Designing a minibinder for a tail fiber assembly protein

The target is a tail fiber assembly protein from Enterobacterales.

Target sequence: METYSYSAATNAFYADSMRESYTHWPSDALEVSEDIFATYSGASPEGKVRVASKKGLPAWIDIPAPSPEEYRKQAEMKLSELITQANQEIQPLQYALELNMANDEEIQLYNAWRRYSVLLRRADISTAPNVEWPISPA

Starting binder sequence: SLKKKIKETFKEIKKENPDFETPDDMAKAFAKRFKKRYGIKLKFNGHDEVNKFILLAKKLFKEQ

Here is the predicted structure of the unmutated complex.
């Protein structure tokens, strides 16, 4: 029967039988009941995150709202991802145009993706989390 | 590749014991076989990482 320990310092559970397989066994790890492990080791309740209490046991708290800096960072990551996607769509279409092998649909799609890429770079990410993202052609 | 090594190791431990009770037992068997075959010592940072690793290995095995 597997038993589990919890470390407040790492906010993580450890299977006691796996002791040799962990990078580090925290010095504050203490065995917890099956009820505590079952309650706190799995998926959190909606809107909550596990934290270590001052008693060294897991507890649920409400997820704090992202800060303005965190929202901006999320918007920057999304912008980078969308630009990368647009470039991936543009590149094969550009090859087809350069080789005079593009059909009318490929020309239209090439122009649509290029317009989308331009609009992406003009998006005002300072309005995160309420950025107005251009609509992709796909 | 690392993905190939993971798939082969998972196949071997499932062949030896098709009925692991817990992800922890499976991870222990995996780590032992992985070190024996490739000389790589797998370490985990906690129970959550063990669970994620075993899910990944299962997905990789099912894909092929």
């Amino acid at each position: 029967m597997e038993t589990y320990s919890y470390s407040a310092a790492t906010n993580a559970f450890y299977a006691d039988s796996m002791r040799e397989s962990y990078t580090h066994w925290p010095s504050d790890a203490l065995e917890v009941s099956e009820d505590i492990f079952a309650t706190y080791s799995g998926a959190s309740p909606e809107g909550k995150v596990r934290v270590a209490s001052k008693k060294g046991l897991p507890a649920w708290i409400d997820i704090p709202a992202p800060s303005p800096e965190e929202y901006r960072k999320q918007a920057e990551m999304k912008l980078s991802e969308l630009i990368t996607q647009a470039n991936q769509e543009i590149q094969p279409l550009q090859y087809a145009l350069e080789l005079n092998m593009a059909n009318d649909e490929e020309i239209q799609l090439y122009n649509a993706w290029r317009r989308y890429s331009v609009l992406l770079r003009r998006a005002d990410i300072s309005t995160a989390p309420n950025v107005e993202w251009p609509i992709s052609p796909a | 590749s690392l993905k190939k090594k993971i798939k082969e190791t998972f196949k071997e431990i499932k062949k030896e014991n098709p009925d692991f009770e817990t992800p922890d037992d499976m991870a222990k068997a995996f780590a032992k076989r992985f070190k024996k075959r490739y000389g790589i010592k797998l370490k985990f940072n906690g129970h959550d990482e063990v669970n994620k690793f075993i899910l990944l290995a299962k997905k990789l095995f099912k894909e092929q």

All structures and outcomes here are computed predictions, with no experiment behind them.

Problem: Trial 1 mutates the binder's lysine 7 to arginine in helix 1 and asparagine 45 to lysine in a loop. What happens?

Solution: The pair is expected to help. Position 7 has no steady target contact with either side chain. Asn45 hydrogen-bonds to the target's Thr23, whereas Lys45 only grazes Tyr14, Tyr22 and Thr23, so the contacts leave the gain unexplained. Both mutations are kept.

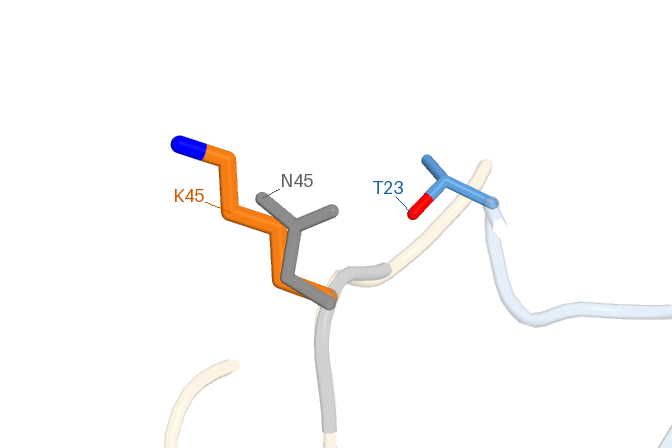
Asparagine 45 to lysine near the target's Thr23, with the old side chain gray, the new one orange and target residues blue. Only one of the repeated predictions is pictured each time, with dashes for its possible hydrogen bonds; a bond that most other predictions lack is treated as absent in the text.

Problem: Trial 2 changes the binder's alanine 27 to valine in helix 2 and histidine 47 to threonine in helix 3. How does it fare?

Solution: This is expected to hurt badly, and no reliable pose emerges. Ala27 rests against the target's Met18, while His47 packs against Tyr4, Phe13 and Phe37 and shares a backbone hydrogen bond with Phe13. Threonine may be too small for that aromatic cluster, or valine may crowd Met18.

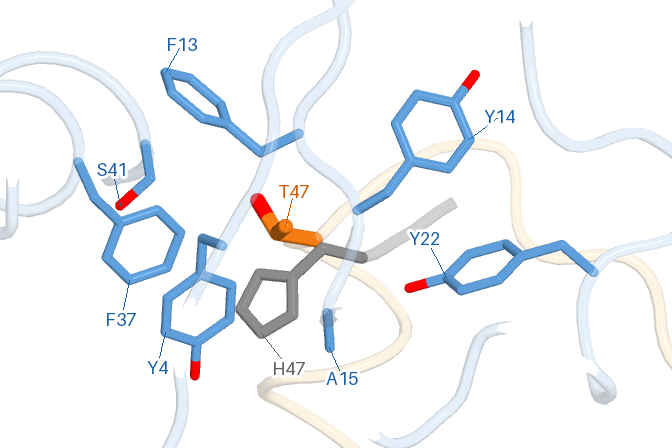
Histidine 47 to threonine, with the target's Tyr4, Phe13 and Phe37.

Problem: What follows in trial 3 from the binder's phenylalanine 44 to tyrosine, in a loop, and valine 50 to lysine, in helix 3?

Solution: They are expected to hurt greatly, leaving the binder's placement uncertain. Phe44 lies against the target's Met18, Ser21 and Tyr22, and Val50 also touches Met18. Adding a hydroxyl and a charge probably suits this greasy patch poorly.

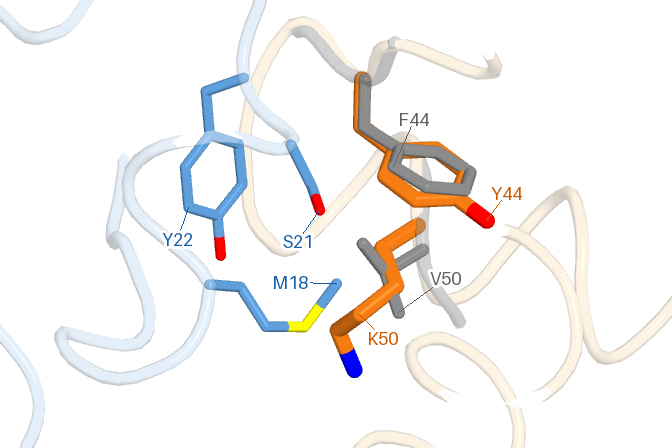
Phenylalanine 44 to tyrosine and valine 50 to lysine, by the target's Met18, Ser21 and Tyr22.

Problem: Trial 4 pairs the binder's lysine 45 to asparagine with histidine 47 to threonine. What is the effect?

Solution: The pair is expected to hurt severely, with no dependable pose. Asn45 is compatible with docking in the starting design, so suspicion falls on removing the His47 ring from the target's aromatic cluster.

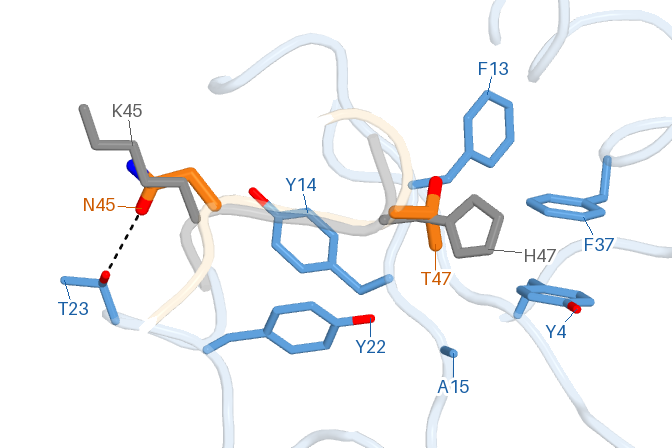
Histidine 47 to threonine and lysine 45 to asparagine, near the target's Tyr4, Phe13, Thr23 and Phe37.

Problem: How does trial 5 do with the binder's lysine 28 to arginine, in helix 2, and lysine 43 to phenylalanine, in a loop?

Solution: It is expected to hurt a great deal, and the docking becomes unreliable. Lys28 hydrogen-bonds to the target's Ser17 and packs against Ser17 and Met18. Lys43 hydrogen-bonds to the backbone of the target's Glu20 and lies along Ser21 and Thr23. Phenylalanine's side chain cannot donate a hydrogen bond, and arginine may fit differently.

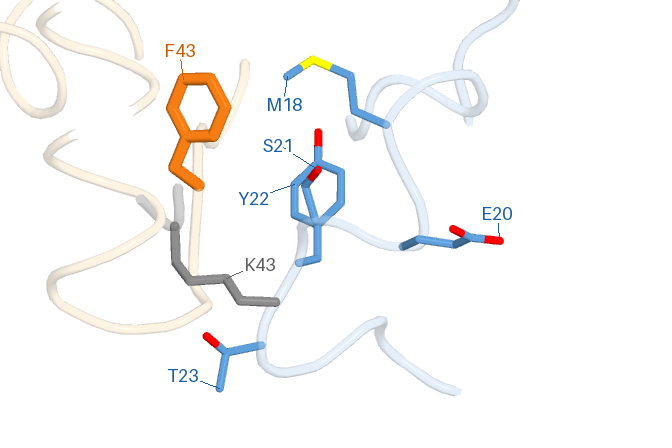
Lysine 43 to phenylalanine, beside the target's Glu20, Ser21 and Thr23.

Problem: Trial 6 makes two mutations in the binder's helix 2, alanine 27 to leucine and alanine 31 to proline. What results?

Solution: These are expected to hurt heavily, and no trustworthy pose remains. Leucine may overfill the space where Ala27 meets the target's Met18. Ala31 only brushes the target's Ser21, but proline could distort the helix.

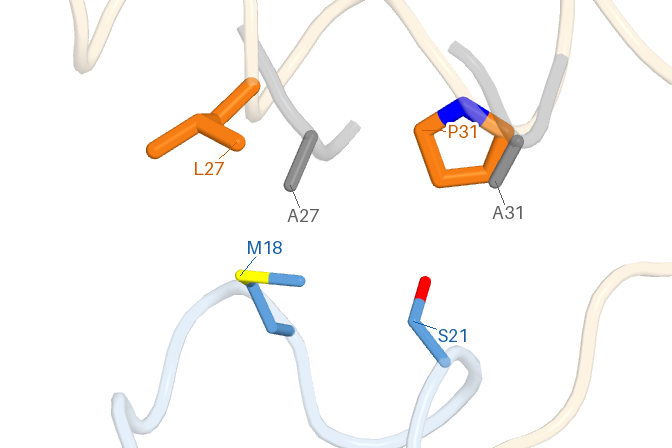
Alanine 27 to leucine and alanine 31 to proline, overlaid on the earlier pose by the target's Met18 and Ser21.

Problem: What comes of trial 7, the binder's aspartate 24 to threonine and alanine 31 to methionine, both in helix 2?

Solution: This is expected to make little difference. Thr24 keeps the hydrogen bond to the target's Tyr4 and the packing on Met18, and loses Ala15. It replaces a like-charge encounter with the target's Glu2 with packing. The binder's Lys28 gains a salt bridge to Glu2, and Met31 settles against the target's Ser21. The gains and losses may cancel, and neither mutation is kept.

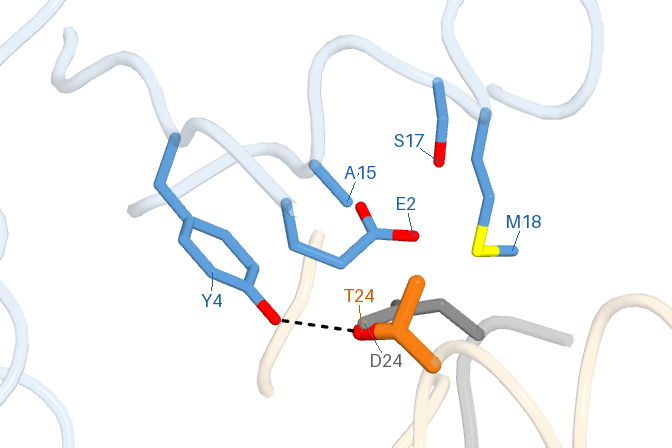
Aspartate 24 to threonine, among the target's Glu2, Tyr4, Ala15 and Met18.

Problem: In trial 8, the binder takes alanine 27 to isoleucine and phenylalanine 44 to alanine. How does it respond?

Solution: The mutations are expected to hurt sharply, leaving no credible pose. Both positions touch the target's Met18. Extra bulk at 27 may crowd it, while losing the ring at 44 probably leaves a hollow beside Met18 and Tyr22.

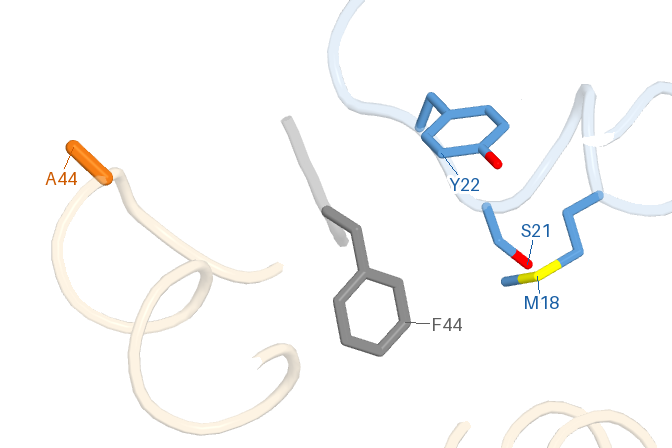
Phenylalanine 44 to alanine, overlaid on the earlier pose by the target's Met18, Ser21 and Tyr22.

Problem: Trial 9 combines the binder's lysine 28 to arginine with lysine 43 to methionine. What does that do?

Solution: It is expected to hurt badly, with the pose in doubt. Methionine resembles lysine in shape but lacks an amine to offer the backbone of the target's Glu20. Because Arg28 is shared with trial 5, disturbed contact with the target's Ser17 and Met18 could equally explain both results.

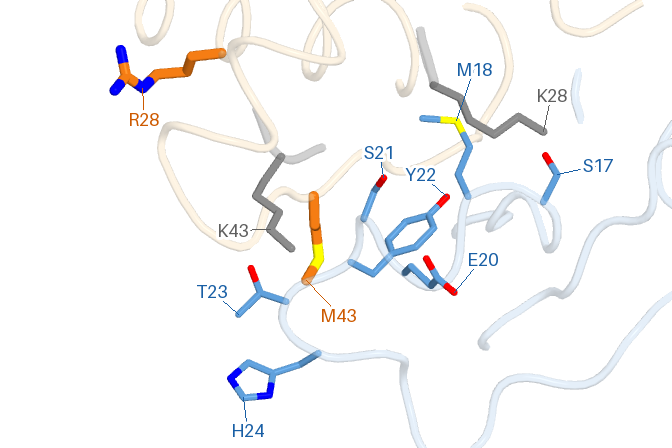
Lysine 43 to methionine and lysine 28 to arginine, near the target's Ser17, Met18, Glu20 and Ser21.

Problem: What about trial 10, with the binder's alanine 27 to phenylalanine and histidine 47 to valine?

Solution: This pair is expected to hurt greatly, and the binder cannot be placed reliably. A large ring may not fit against the target's Met18, and valine, though hydrophobic, probably cannot span Tyr4, Phe13 and Phe37 as histidine does.

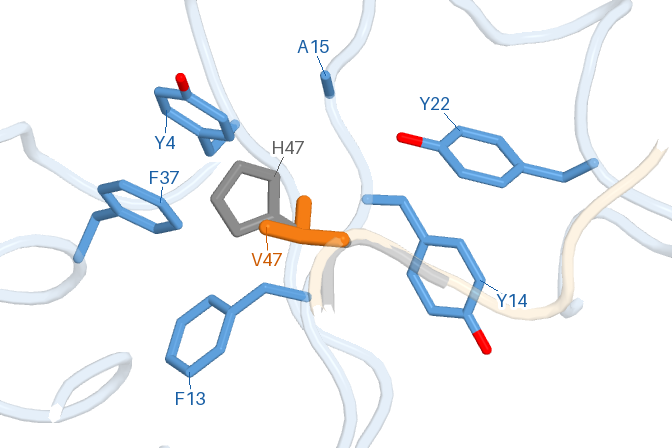
Histidine 47 to valine, facing the target's Tyr4, Phe13 and Phe37.

Problem: Trial 11 alters one binder loop through lysine 43 to tryptophan and lysine 45 to phenylalanine. How does it turn out?

Solution: It is expected to hurt severely, yielding no convincing pose. Two flexible, charged side chains become bulky rings. Lys45 has only slight contact to lose, so disrupting the bond from Lys43 to the target's Glu20 is a plausible cause, though unproven.

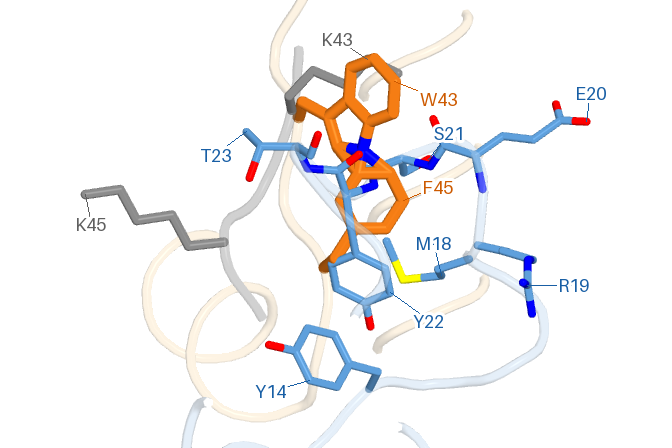
Lysine 43 to tryptophan and lysine 45 to phenylalanine, overlaid on the earlier pose by the target's Tyr14, Glu20 and Thr23.

Problem: Where do the binder's lysine 28 to glutamate and phenylalanine 44 to methionine lead in trial 12?

Solution: They are expected to hurt a great deal, with no settled pose. Glutamate reverses the charge beside the target's Ser17 and may be repelled by Glu2. Methionine stays hydrophobic but lacks the flat face that Phe44 presents to the target's Met18 and Tyr22.

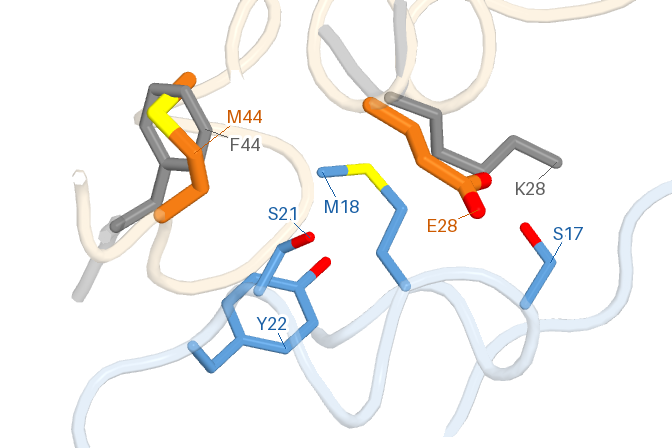
Phenylalanine 44 to methionine and lysine 28 to glutamate, overlaid on the earlier pose by the target's Ser17, Met18 and Tyr22.

Problem: Trial 13 brings the binder's phenylalanine 44 to leucine and lysine 45 to valine. What is the outcome?

Solution: These are expected to hurt heavily, and the docking is uncertain. Leucine may fill the space by the target's Met18 and Tyr22 poorly. Either mutation could also shift the loop, whose backbone at 44 hydrogen-bonds with the target's Ser21 and Thr23.

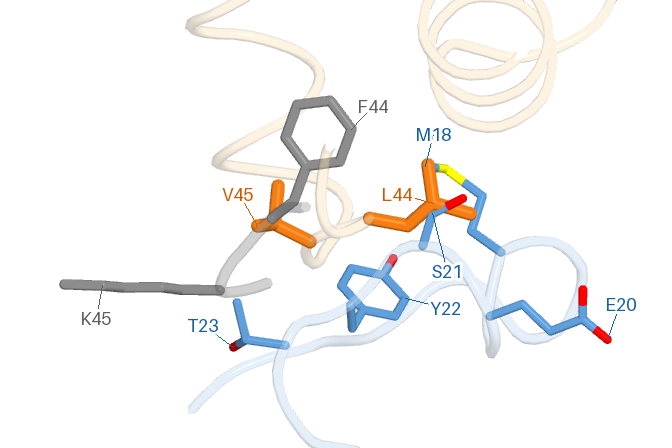
Phenylalanine 44 to leucine and lysine 45 to valine, overlaid on the earlier pose by the target's Met18, Ser21, Tyr22 and Thr23.

Problem: Trial 14 mutates two binder loop residues, threonine 22 to asparagine and glycine 46 to aspartate. What happens?

Solution: Together they are expected to help. Gly46 only skims the target's Phe13, Tyr14 and Tyr22, whereas Asp46 packs against Ala12 and Tyr14. Asn22 lightly touches the target's Glu2 and Tyr4, where Thr22 has no steady contact. The added packing at 46 seems the likelier reason, and both mutations join the best design so far.

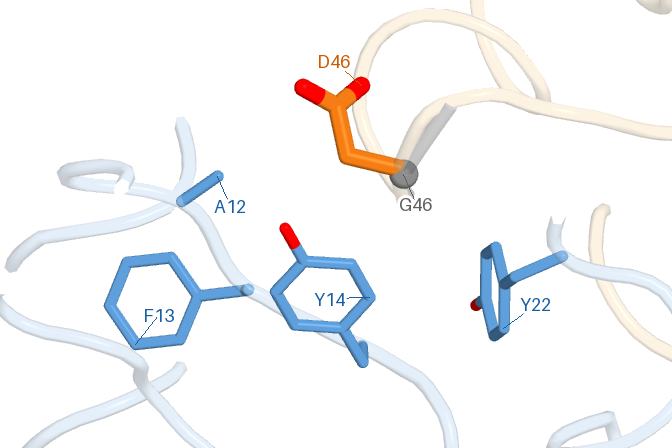
Glycine 46 to aspartate, near the target's Ala12, Phe13, Tyr14 and Tyr22.

Problem: How does trial 15 fare with the binder's leucine 2 to isoleucine, in helix 1, and alanine 31 to valine?

Solution: The pair is expected to help. Position 2 makes no steady target contact before or after. Ala31 has none in this design either, and Val31 just reaches the target's Ser21. So little contact does not explain the gain. Both mutations carry forward.

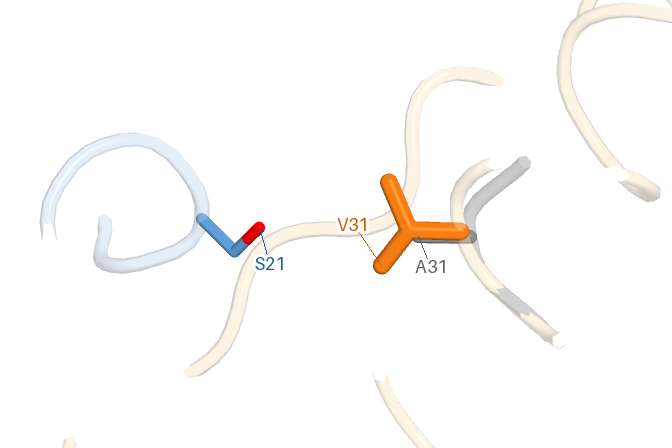
Alanine 31 to valine, beside the target's Ser21.

Problem: What follows in trial 16 from the binder's alanine 27 to glycine and leucine 42 to phenylalanine, in a loop?

Solution: This is expected to hurt greatly. Gly27 loses the target's Met18, and the binder's Asp24 loses its Tyr4 hydrogen bond, its Ala15 packing and its proximity to Glu2. Phe42, like leucine, only grazes the target's Ser21. The binder's Lys43 gains packing on the target's Tyr22, and its Asp48 a salt bridge to the target's Arg50. Glycine may loosen helix 2, costing more than these contacts return.

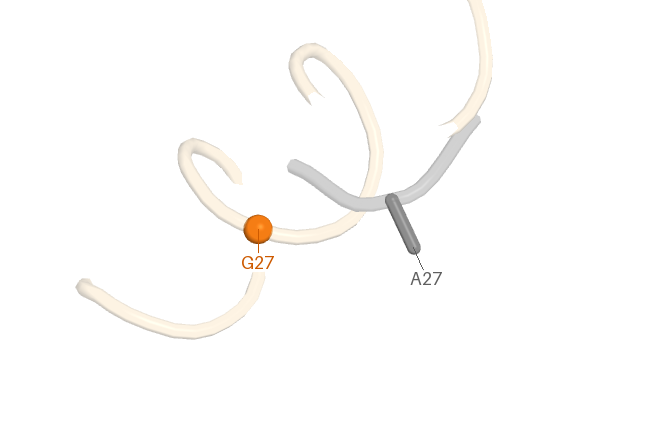
Alanine 27 to glycine, with the old binder overlaid on the new pose and no target residue near enough to draw.

Problem: Trial 17 joins the binder's phenylalanine 44 to alanine with lysine 45 to phenylalanine. What is the effect?

Solution: It is expected to hurt badly, leaving no reliable pose. The ring at 44 that packs against the target's Met18 and Tyr22 is gone, and a ring at the more peripheral 45 apparently cannot substitute.

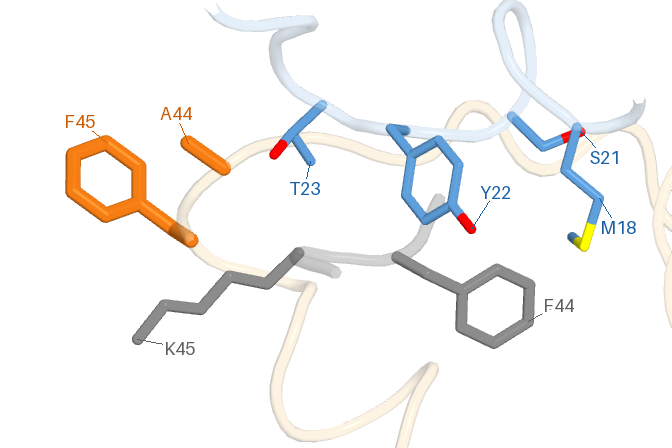
Phenylalanine 44 to alanine and lysine 45 to phenylalanine, overlaid on the earlier pose by the target's Met18, Tyr22 and Thr23.

Problem: What do the binder's loop mutations aspartate 19 to glutamate and aspartate 46 to glycine do in trial 18?

Solution: They are expected to hurt. Position 19 has no steady target contact either way. Gly46 trades packing on the target's Ala12 and Tyr14 for glancing touches. The binder's Lys28 also stops packing against the target's Ser17, while the salt bridge from its Asp48 to the target's Arg50 appears. With trial 14, this suggests that Asp46 contributes, though neither trial changes it alone.

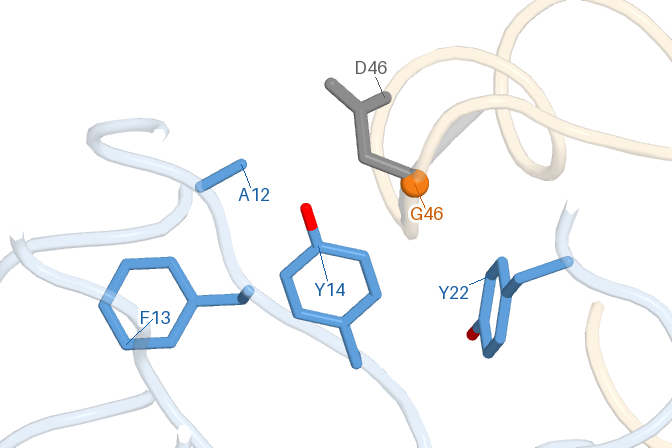
Aspartate 46 to glycine, by the target's Ala12, Phe13, Tyr14 and Tyr22.

Problem: Trial 19 changes the binder's aspartate 24 to tyrosine and valine 31 to tyrosine. How does it do?

Solution: This is expected to hurt severely. Tyr24 still hydrogen-bonds to the target's Tyr4 but loses Ala15 and Met18, and Tyr31 only brushes Glu20 and Ser21. The binder's Ala27 loses the target's Met18 and its Lys28 loses Ser17, though its Val50 gains Tyr22. The large rings may push helix 2 away.

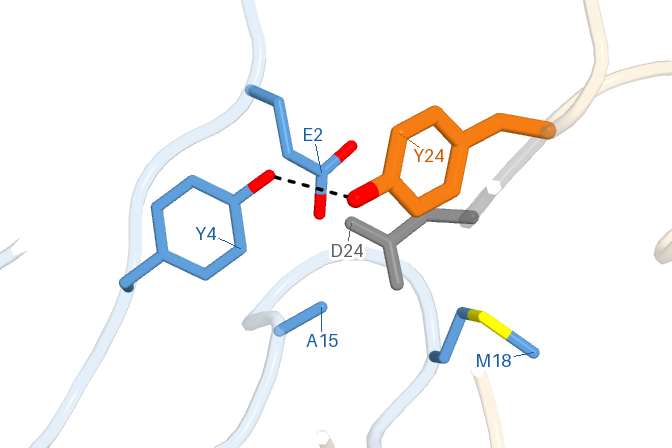
Aspartate 24 to tyrosine, among the target's Glu2, Tyr4, Ala15 and Met18.

The best design overall comes from trial 15 and carries Ile2, Arg7, Asn22, Val31, Lys45 and Asp46. Its interface is predicted with confidence, and it is expected to bind far better than the starting design.

Final binder sequence: SIKKKIRETFKEIKKENPDFENPDDMAKAFVKRFKKRYGIKLKFKDHDEVNKFILLAKKLFKEQ

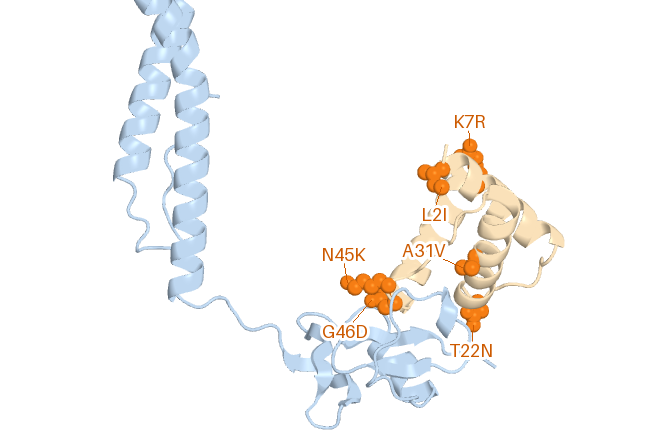
The final complex, with the target pale blue, the binder pale orange and side chains that differ from the start as orange spheres.

What does this target want? Mutations come in pairs here, so preferences at single positions are inferences. The predictions favor enclosing the target's Met18 with the binder's Asp24, Ala27, Lys28, Phe44 and Val50. That suggests a methyl group at 27, a nonpolar aromatic ring at 44 and a compact hydrophobic side chain at 50. Position 24 suits a small polar residue, aspartate or threonine, that hydrogen-bonds to the target's Tyr4.

They also favor the binder's His47 against the target's Tyr4, Phe13 and Phe37, and its Asp46 against Ala12 and Tyr14. Lysines at binder positions 28 and 43 supply hydrogen bonds to the target's Ser17 and the Glu20 backbone, while binder positions 44 and 47 add backbone pairing. The predictions discourage replacing Phe44, His47 or these two lysines, growing or shrinking Ala27, adding charge at 50, and putting proline or large rings on the contact face of helix 2.